# Side-chain swaps in an antibody Fv against ThiS

Target, the bacterial sulfur carrier protein ThiS: MIQVNGKDFEWEEDLTVQKLLEKKRYTYPKIIVKVNDHLIPKEEYELTPIHDGDDVKVIHLLAGG

Starting Fv, numbered sequentially along each chain: VH: QVQLQQSGSEMARPGASVKLPCKASGDIFSVLYIHWVKQRHGHGPEWIGNIYSELNYINYAEKFKNKVTLTVDRSSRTVYMHLSRLTSEDSAVYYCTRFSAYLGEYYWGQGTSLTVSS VL: DILMTQTPLSLPVSLGDQASISCRSSQNLQTSSGINYLEWYLQRPGQSPKLLIYKASNRYSGVPDRFSGSGSGTDFTLKISRVEAEDLGIYYCFQSRYTPLTFGGGTKLEIK

Folding the sequences together gives this model.
């Protein structure tokens, strides 16, 4: 079980940041992703594993730019 | 292969401002995520803050938030650290670094030696 | 802010000795998933810091296997099984879990 924005989400083997965003249907807004308070650059999403017990924050920045 | 290019030495007078570059080359990523570290002679390193270029997302250590401004020029792939109201306490080597614990990737610039003197 | 305390501050050795450096954090660096956000750096005079160990125990690419990291939570150790001349310098632990990111005060590894 992991946390996503403070809510439980079931962890699965081989979960990555990219797969999490796809499952949550966060397709391509301007976002900041943090795993255990670590910012993950967008080009690292596919390579960044999420481990059971991780705390994930997905921060959607409102239209400013 | 990623390289972070910094100027070797910078000189400034007290009360002035300076803008220190950190240019990323050889990087396969289009975005920049750069941390800055201060090290005074004879002292340990201190983390200053970081900047993520995609959304101009910036974090500062509290100690530095009224001294330092981070900016990015995406076209030149350069991050700048602006230091204001310089004093002798700002004389130090300033490193830029890029790292990812998840990918096991760690890169450091060679450092810029800033000397603030009258 | 997380205080990182290294001991000893100075570690005189003969070449070939084993060396052991301790780092203690004021807060838990281990996540609920078991990851310890603790790095070890070596800084030689006039050089930028060079990474040795990340996530407490992972040796960085190109780092000799005489370097090993261990520990979890708040207590961490770097060991050098046989000190060589190139290992001399100042060692820093660094916590990367919580902003502001913080370094230890350093341990100078030097010849007796």

All structures and binding effects described here come from a prediction model, not from laboratory measurement.

## The central contacts

Heavy leucine 103 to proline is a mutant to drop, predicted to bind far worse than its parent, the starting Fv. Heavy Leu103, in CDR-H3, rests against target Glu44 and Leu47, and the mutant has no reliable modelled pose. Proline shortens the nonpolar reach and constrains the backbone, either of which could spoil the fit.

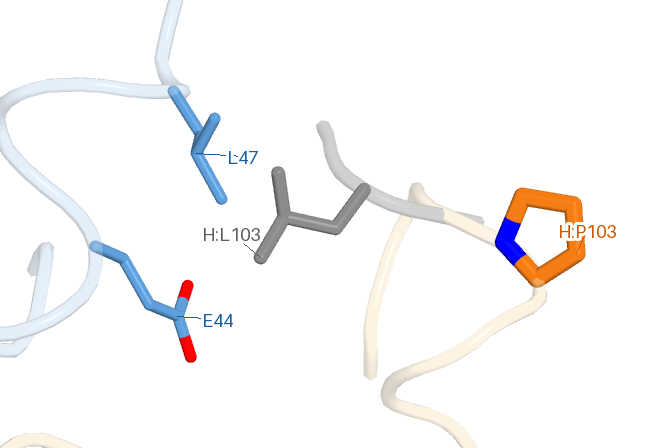
Heavy leucine 103 to proline is overlaid on the parent's pose, with the old side chain gray, the new one orange, and target Glu44 and Leu47 blue. Dashes in these pictures mark polar contacts in a single prediction; only those that persist from model to model count as bonds in the text.

Checked in silico, light tyrosine 37 to lysine looks like a large downgrade. This CDR-L1 ring lies against target Asn36 and His38, and without it the Fv cannot be placed with confidence. A flexible, charged chain is probably a poor substitute for a flat surface here.

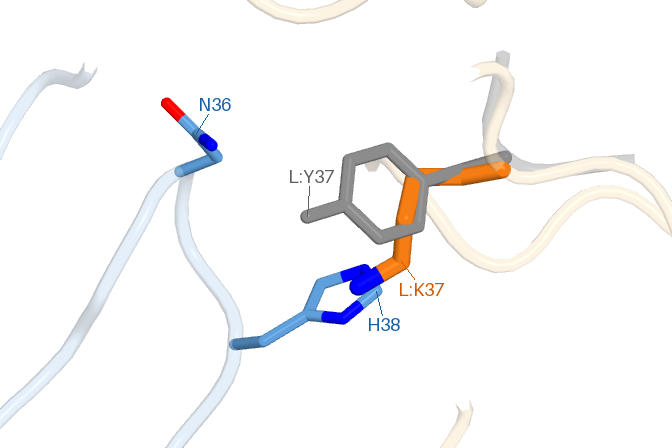
Light tyrosine 37 to lysine is overlaid on the parent's pose beside target Asn36 and His38.

If heavy tyrosine 52 to glutamine is engineered in, the target is expected to find a much looser partner. In CDR-H2, the tyrosine covers target Ile32, Leu39 and Pro41 and hydrogen-bonds to the backbone of target Lys42. The mutant's pose is uncertain, but glutamine plausibly cannot both cover that hydrophobic patch and reach the backbone.

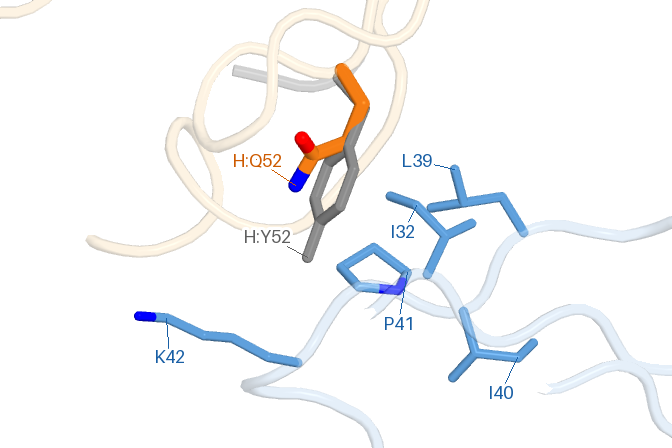
Heavy tyrosine 52 to glutamine is overlaid on the parent's pose near target Ile32, Leu39, Pro41 and Lys42.

Per the model, heavy serine 100 to glycine probably impairs recognition severely. The CDR-H3 serine hydrogen-bonds to target Glu44, and the mutant gives no dependable complex. Glycine removes the hydroxyl but may also loosen the loop, so the missing bond need not be the cause.

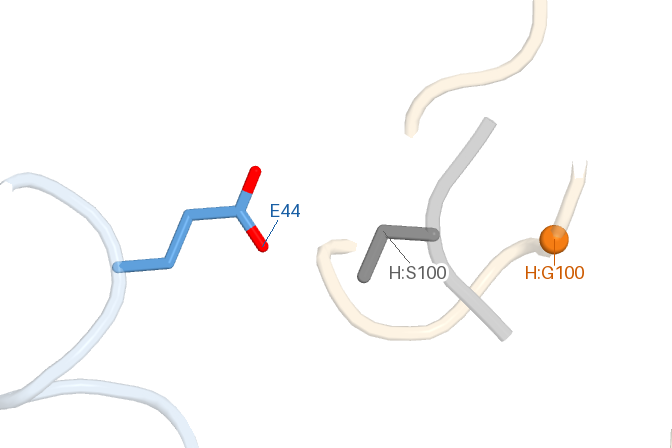
Heavy serine 100 to glycine is overlaid on the parent's pose beside target Glu44.

## Contacts with charged target residues

The mutant combining heavy valine 31 to lysine and heavy glutamate 54 to tryptophan is dropped, with far worse predicted binding. Heavy Val31 in CDR-H1 grazes target Pro41, Lys42 and Glu43, while heavy Glu54 in CDR-H2 forms a salt bridge with that lysine. No trustworthy pose emerges. Removing the bridge while adding positive charge nearby may be responsible, though the swaps cannot be judged separately.

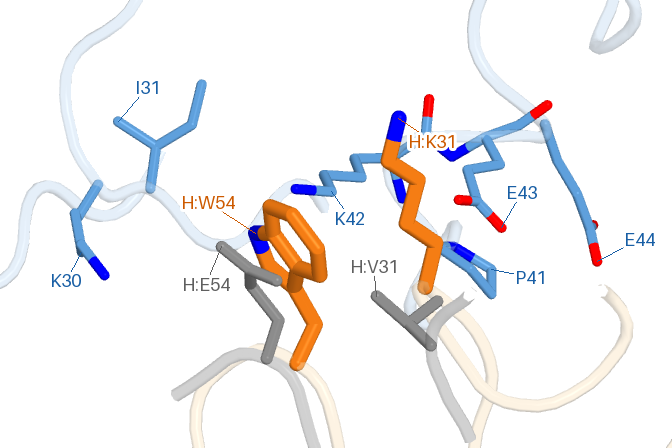
Heavy valine 31 to lysine and glutamate 54 to tryptophan are overlaid on the parent's pose near target Pro41, Lys42 and Glu43.

In silico, heavy tyrosine 57 to tryptophan with light serine 33 to arginine looks like a steep downgrade. Heavy Tyr57 in CDR-H2 lies across target Ile32, Lys34 and Leu39, hydrogen-bonding to the lysine. Light Ser33 in CDR-L1 sits against target Gly53 and hydrogen-bonds to target Asp54. Either larger replacement could crowd its site, but the mutant's placement is too uncertain to tell.

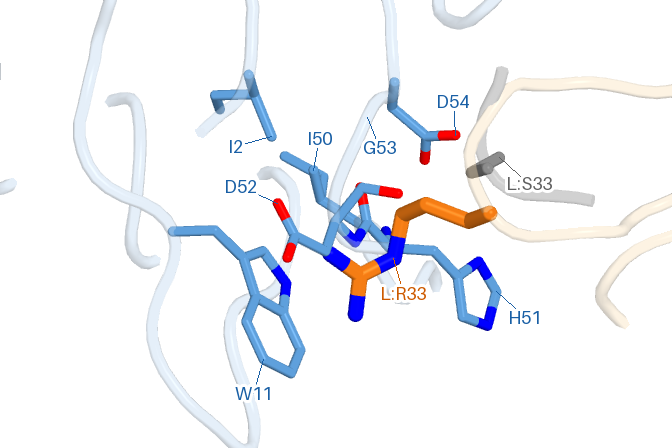
Light serine 33 to arginine is overlaid on the parent's pose near target Gly53 and Asp54.

## The hydrophobic patch around target Leu39

With heavy tyrosine 52 to isoleucine, the target is predicted to find a looser partner. The loss is smaller than with glutamine, though the pose is again unresolved. Isoleucine may partly suit target Ile32, Leu39 and Pro41, but its side chain cannot hydrogen-bond to the backbone of target Lys42.

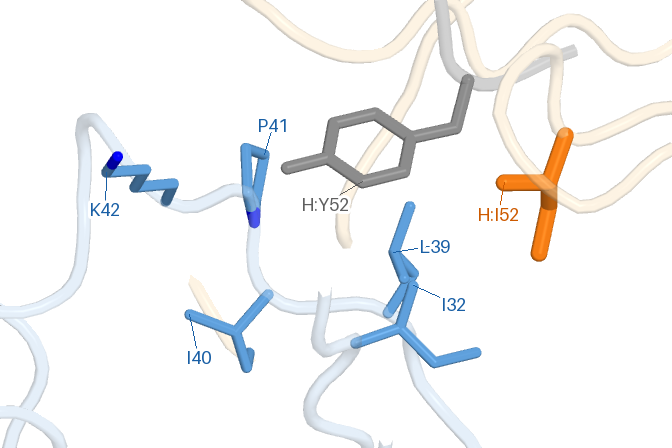
Heavy tyrosine 52 to isoleucine is shown with target Ile32, Leu39, Pro41 and Lys42.

Per the model, heavy tyrosine 33 to glutamate probably impairs recognition. The CDR-H1 ring leans on target Leu39 and Pro41, and the mutant has no convincing pose. Burying a carboxylate against these nonpolar residues is likely to be costly.

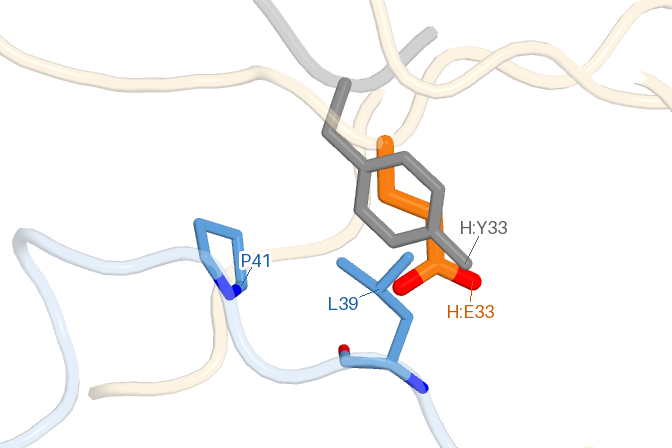
Heavy tyrosine 33 to glutamate is overlaid on the parent's pose beside target Leu39 and Pro41.

Heavy tyrosine 52 to phenylalanine is dropped, as its computed binding is far worse. It keeps the ring but loses the hydroxyl, and no reliable pose remains, suggesting that the bond to the backbone of target Lys42 matters. The contacts do not explain why isoleucine loses less.

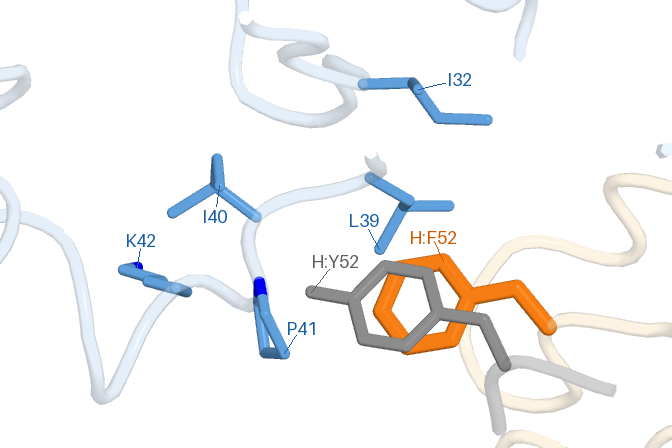
Heavy tyrosine 52 to phenylalanine is shown with target Ile32, Leu39, Pro41 and Lys42.

## The CDR3 loops

Checked in silico, light leucine 101 to tyrosine looks like an upgrade, and this mutant becomes the parent. The CDR-L3 leucine has no consistent target contact, whereas tyrosine just reaches target Asp37 and His38. Elsewhere, heavy Val31 settles against target Lys42, and heavy Ser100 loses its bond to target Glu44, which therefore seems dispensable. The longer side chain may help fill a gap, although such faint contact only partly explains the gain.

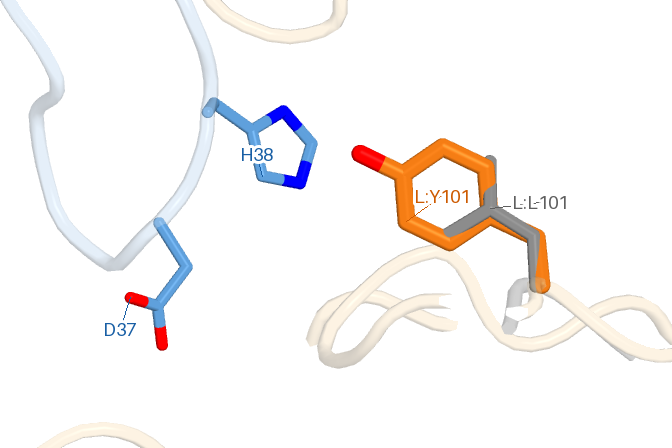
Light leucine 101 to tyrosine is shown with target Asp37 and His38.

If heavy leucine 103 to tyrosine is built into this parent, the target is expected to find a far looser partner. Leucine's packing against target Glu44 and Leu47 gives way to an uncertain pose. Together with the proline result, this suggests that leucine's size and shape matter.

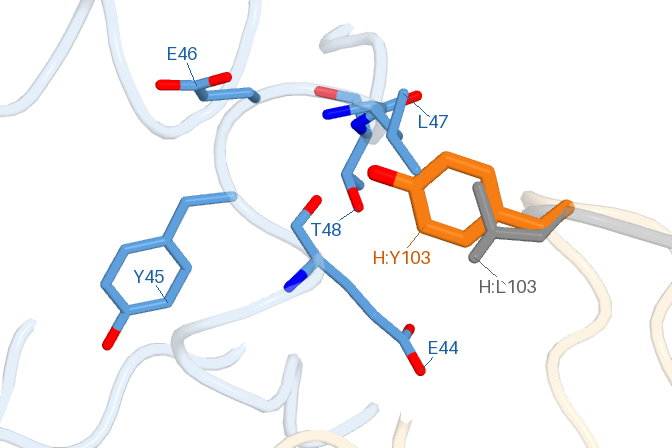
Heavy leucine 103 to tyrosine is overlaid on the parent's pose near target Glu44 and Leu47.

Per the model, light threonine 99 to glutamate probably enhances recognition greatly, and the swap is carried forward. The CDR-L3 threonine makes no lasting contact. Glutamate forms a salt bridge with target Lys34, rests against target Asp37 and hydrogen-bonds to it through its own backbone. Heavy Tyr57 also gains packing with target Lys34 and Leu61, and heavy Phe99 with target His38, while heavy Val31 loses hold of target Lys42 and Glu43. A new charge pair from a previously idle position is the likeliest source of the gain.

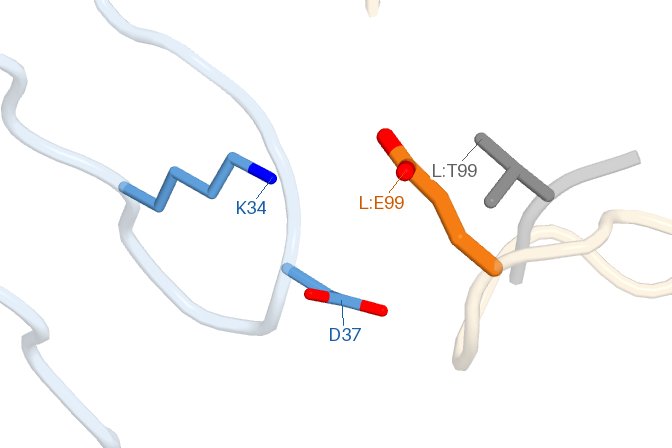
Light threonine 99 to glutamate is shown with target Lys34 and Asp37.

## Packing against the target's strands and loops

Heavy leucine 55 to phenylalanine brings no clear predicted gain or loss, so the parent stays. Either side chain at this CDR-H2 position meets target Lys30 and Leu61. The site apparently has room for a ring but gets nothing extra from it.

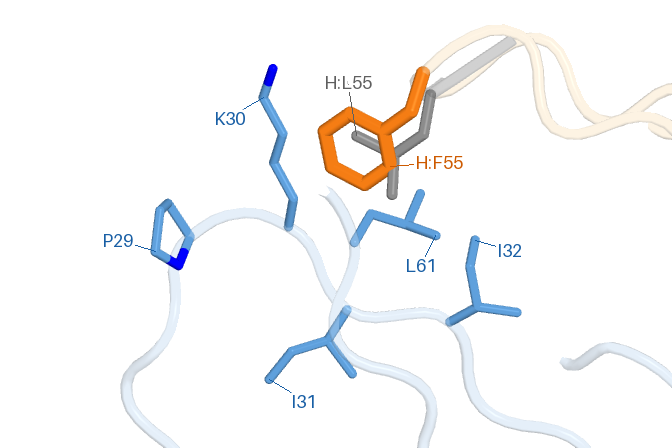
Heavy leucine 55 to phenylalanine is shown with target Lys30 and Leu61.

In silico, heavy leucine 103 to aspartate with light tyrosine 37 to phenylalanine looks like a major downgrade. In this parent, heavy Leu103 rests on target Ile40 and Thr48, whereas aspartate puts a negative charge near target Glu44. Light Phe37 keeps the packing against target Asn36 and His38 but loses tyrosine's hydrogen bond to the asparagine. Among other shifts, heavy Phe99 and Ala101 come away from target His38. Charge repulsion and the missing hydroxyl could both contribute, and this mutant does not separate them.

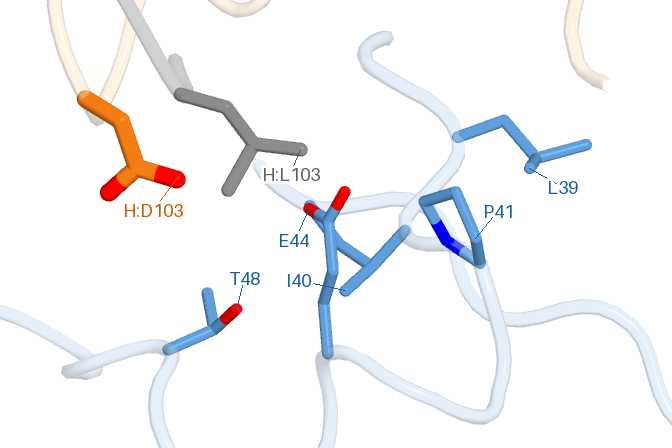
Heavy leucine 103 to aspartate is shown with target Ile40, Glu44 and Thr48.

## CDR-H1 and CDR-H3

With heavy tyrosine 33 to glutamine, the target is predicted to find a much looser partner. Glutamine still touches target Leu39 and adds a hydrogen bond to its backbone, and the light chain gains contacts too. However, heavy Ser30 loses its hydrogen bonding to target Glu43, and heavy Tyr57 its packing against target Lys34. Since glutamate also fares poorly here, the ring may help seat the neighbouring loops in a way that a new polar bond cannot replace.

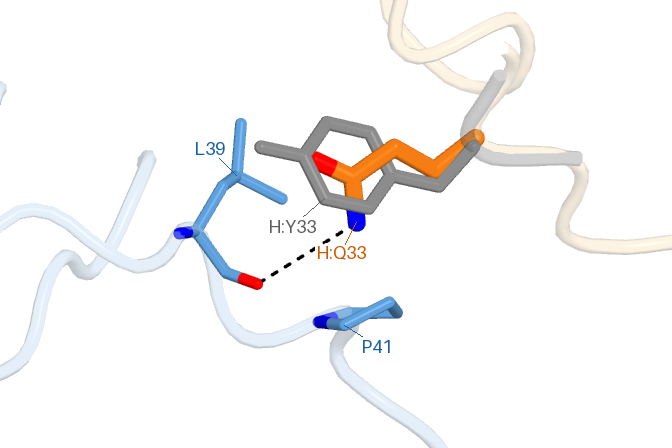
Heavy tyrosine 33 to glutamine is shown with target Leu39 and Pro41.

Per the model, heavy phenylalanine 29 to leucine with heavy serine 100 to asparagine probably enhances recognition, and both swaps are kept. Heavy Leu29 in CDR-H1 preserves the packing against target Glu43 and Glu44. Heavy Ser100 only brushes target His38 and Leu39 in this parent, whereas asparagine hydrogen-bonds to the backbone of that leucine. Heavy Val31 also regains its packing and backbone hydrogen bond with target Glu43. Asparagine's longer reach is a plausible explanation, but the gain belongs to the pair.

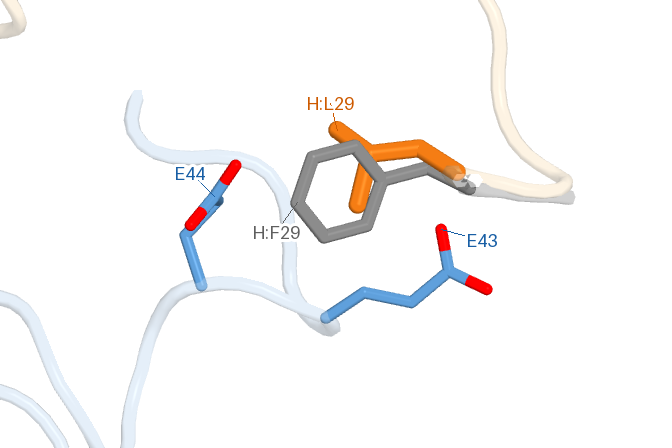
Heavy phenylalanine 29 to leucine is shown with target Glu43 and Glu44.

## The whole interface

The best design combines light leucine 101 to tyrosine, light threonine 99 to glutamate, heavy phenylalanine 29 to leucine and heavy serine 100 to asparagine. It is predicted to bind far better than the starting Fv, with a confidently modelled interface.

Final Fv: VH: QVQLQQSGSEMARPGASVKLPCKASGDILSVLYIHWVKQRHGHGPEWIGNIYSELNYINYAEKFKNKVTLTVDRSSRTVYMHLSRLTSEDSAVYYCTRFNAYLGEYYWGQGTSLTVSS VL: DILMTQTPLSLPVSLGDQASISCRSSQNLQTSSGINYLEWYLQRPGQSPKLLIYKASNRYSGVPDRFSGSGSGTDFTLKISRVEAEDLGIYYCFQSRYEPYTFGGGTKLEIK

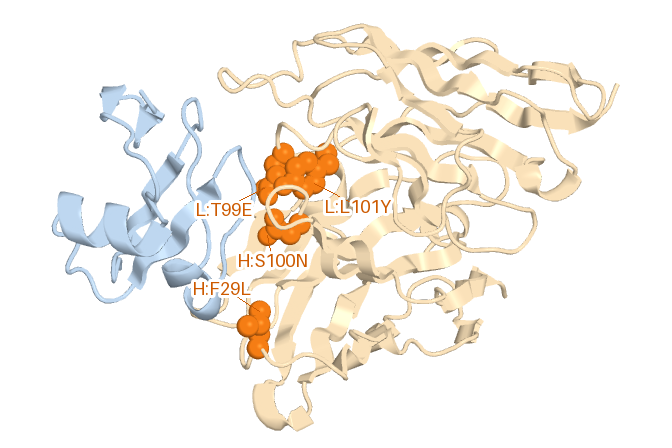
The final complex shows the target in pale blue and the Fv in pale orange, with side chains that differ from the start as orange spheres.

The predictions favor aromatic cover for the patch around target Ile32, Leu39 and Pro41, supplied by tyrosines at heavy 33, 52 and 57. Heavy 52 appears to need its hydroxyl as well. Heavy 55 accepts leucine or phenylalanine, while heavy 103 does best with leucine among the residues tried.

Around that patch, they favor matched polar partners: glutamate at light 99 for target Lys34, and tyrosine at light 101, which in the final model hydrogen-bonds to target His38 and the backbone of target Asp37. Tyrosine at light 37 suits target Asn36 and His38. Heavy Glu54, facing target Lys42, and heavy Asn100, reaching the backbone of target Leu39, have support only from paired swaps.

They disfavor trading the contact tyrosines for flexible polar or charged residues, glycine at heavy 100, and proline or tyrosine at heavy 103. Like charges beside target Lys42 or Glu44 are probably also best avoided.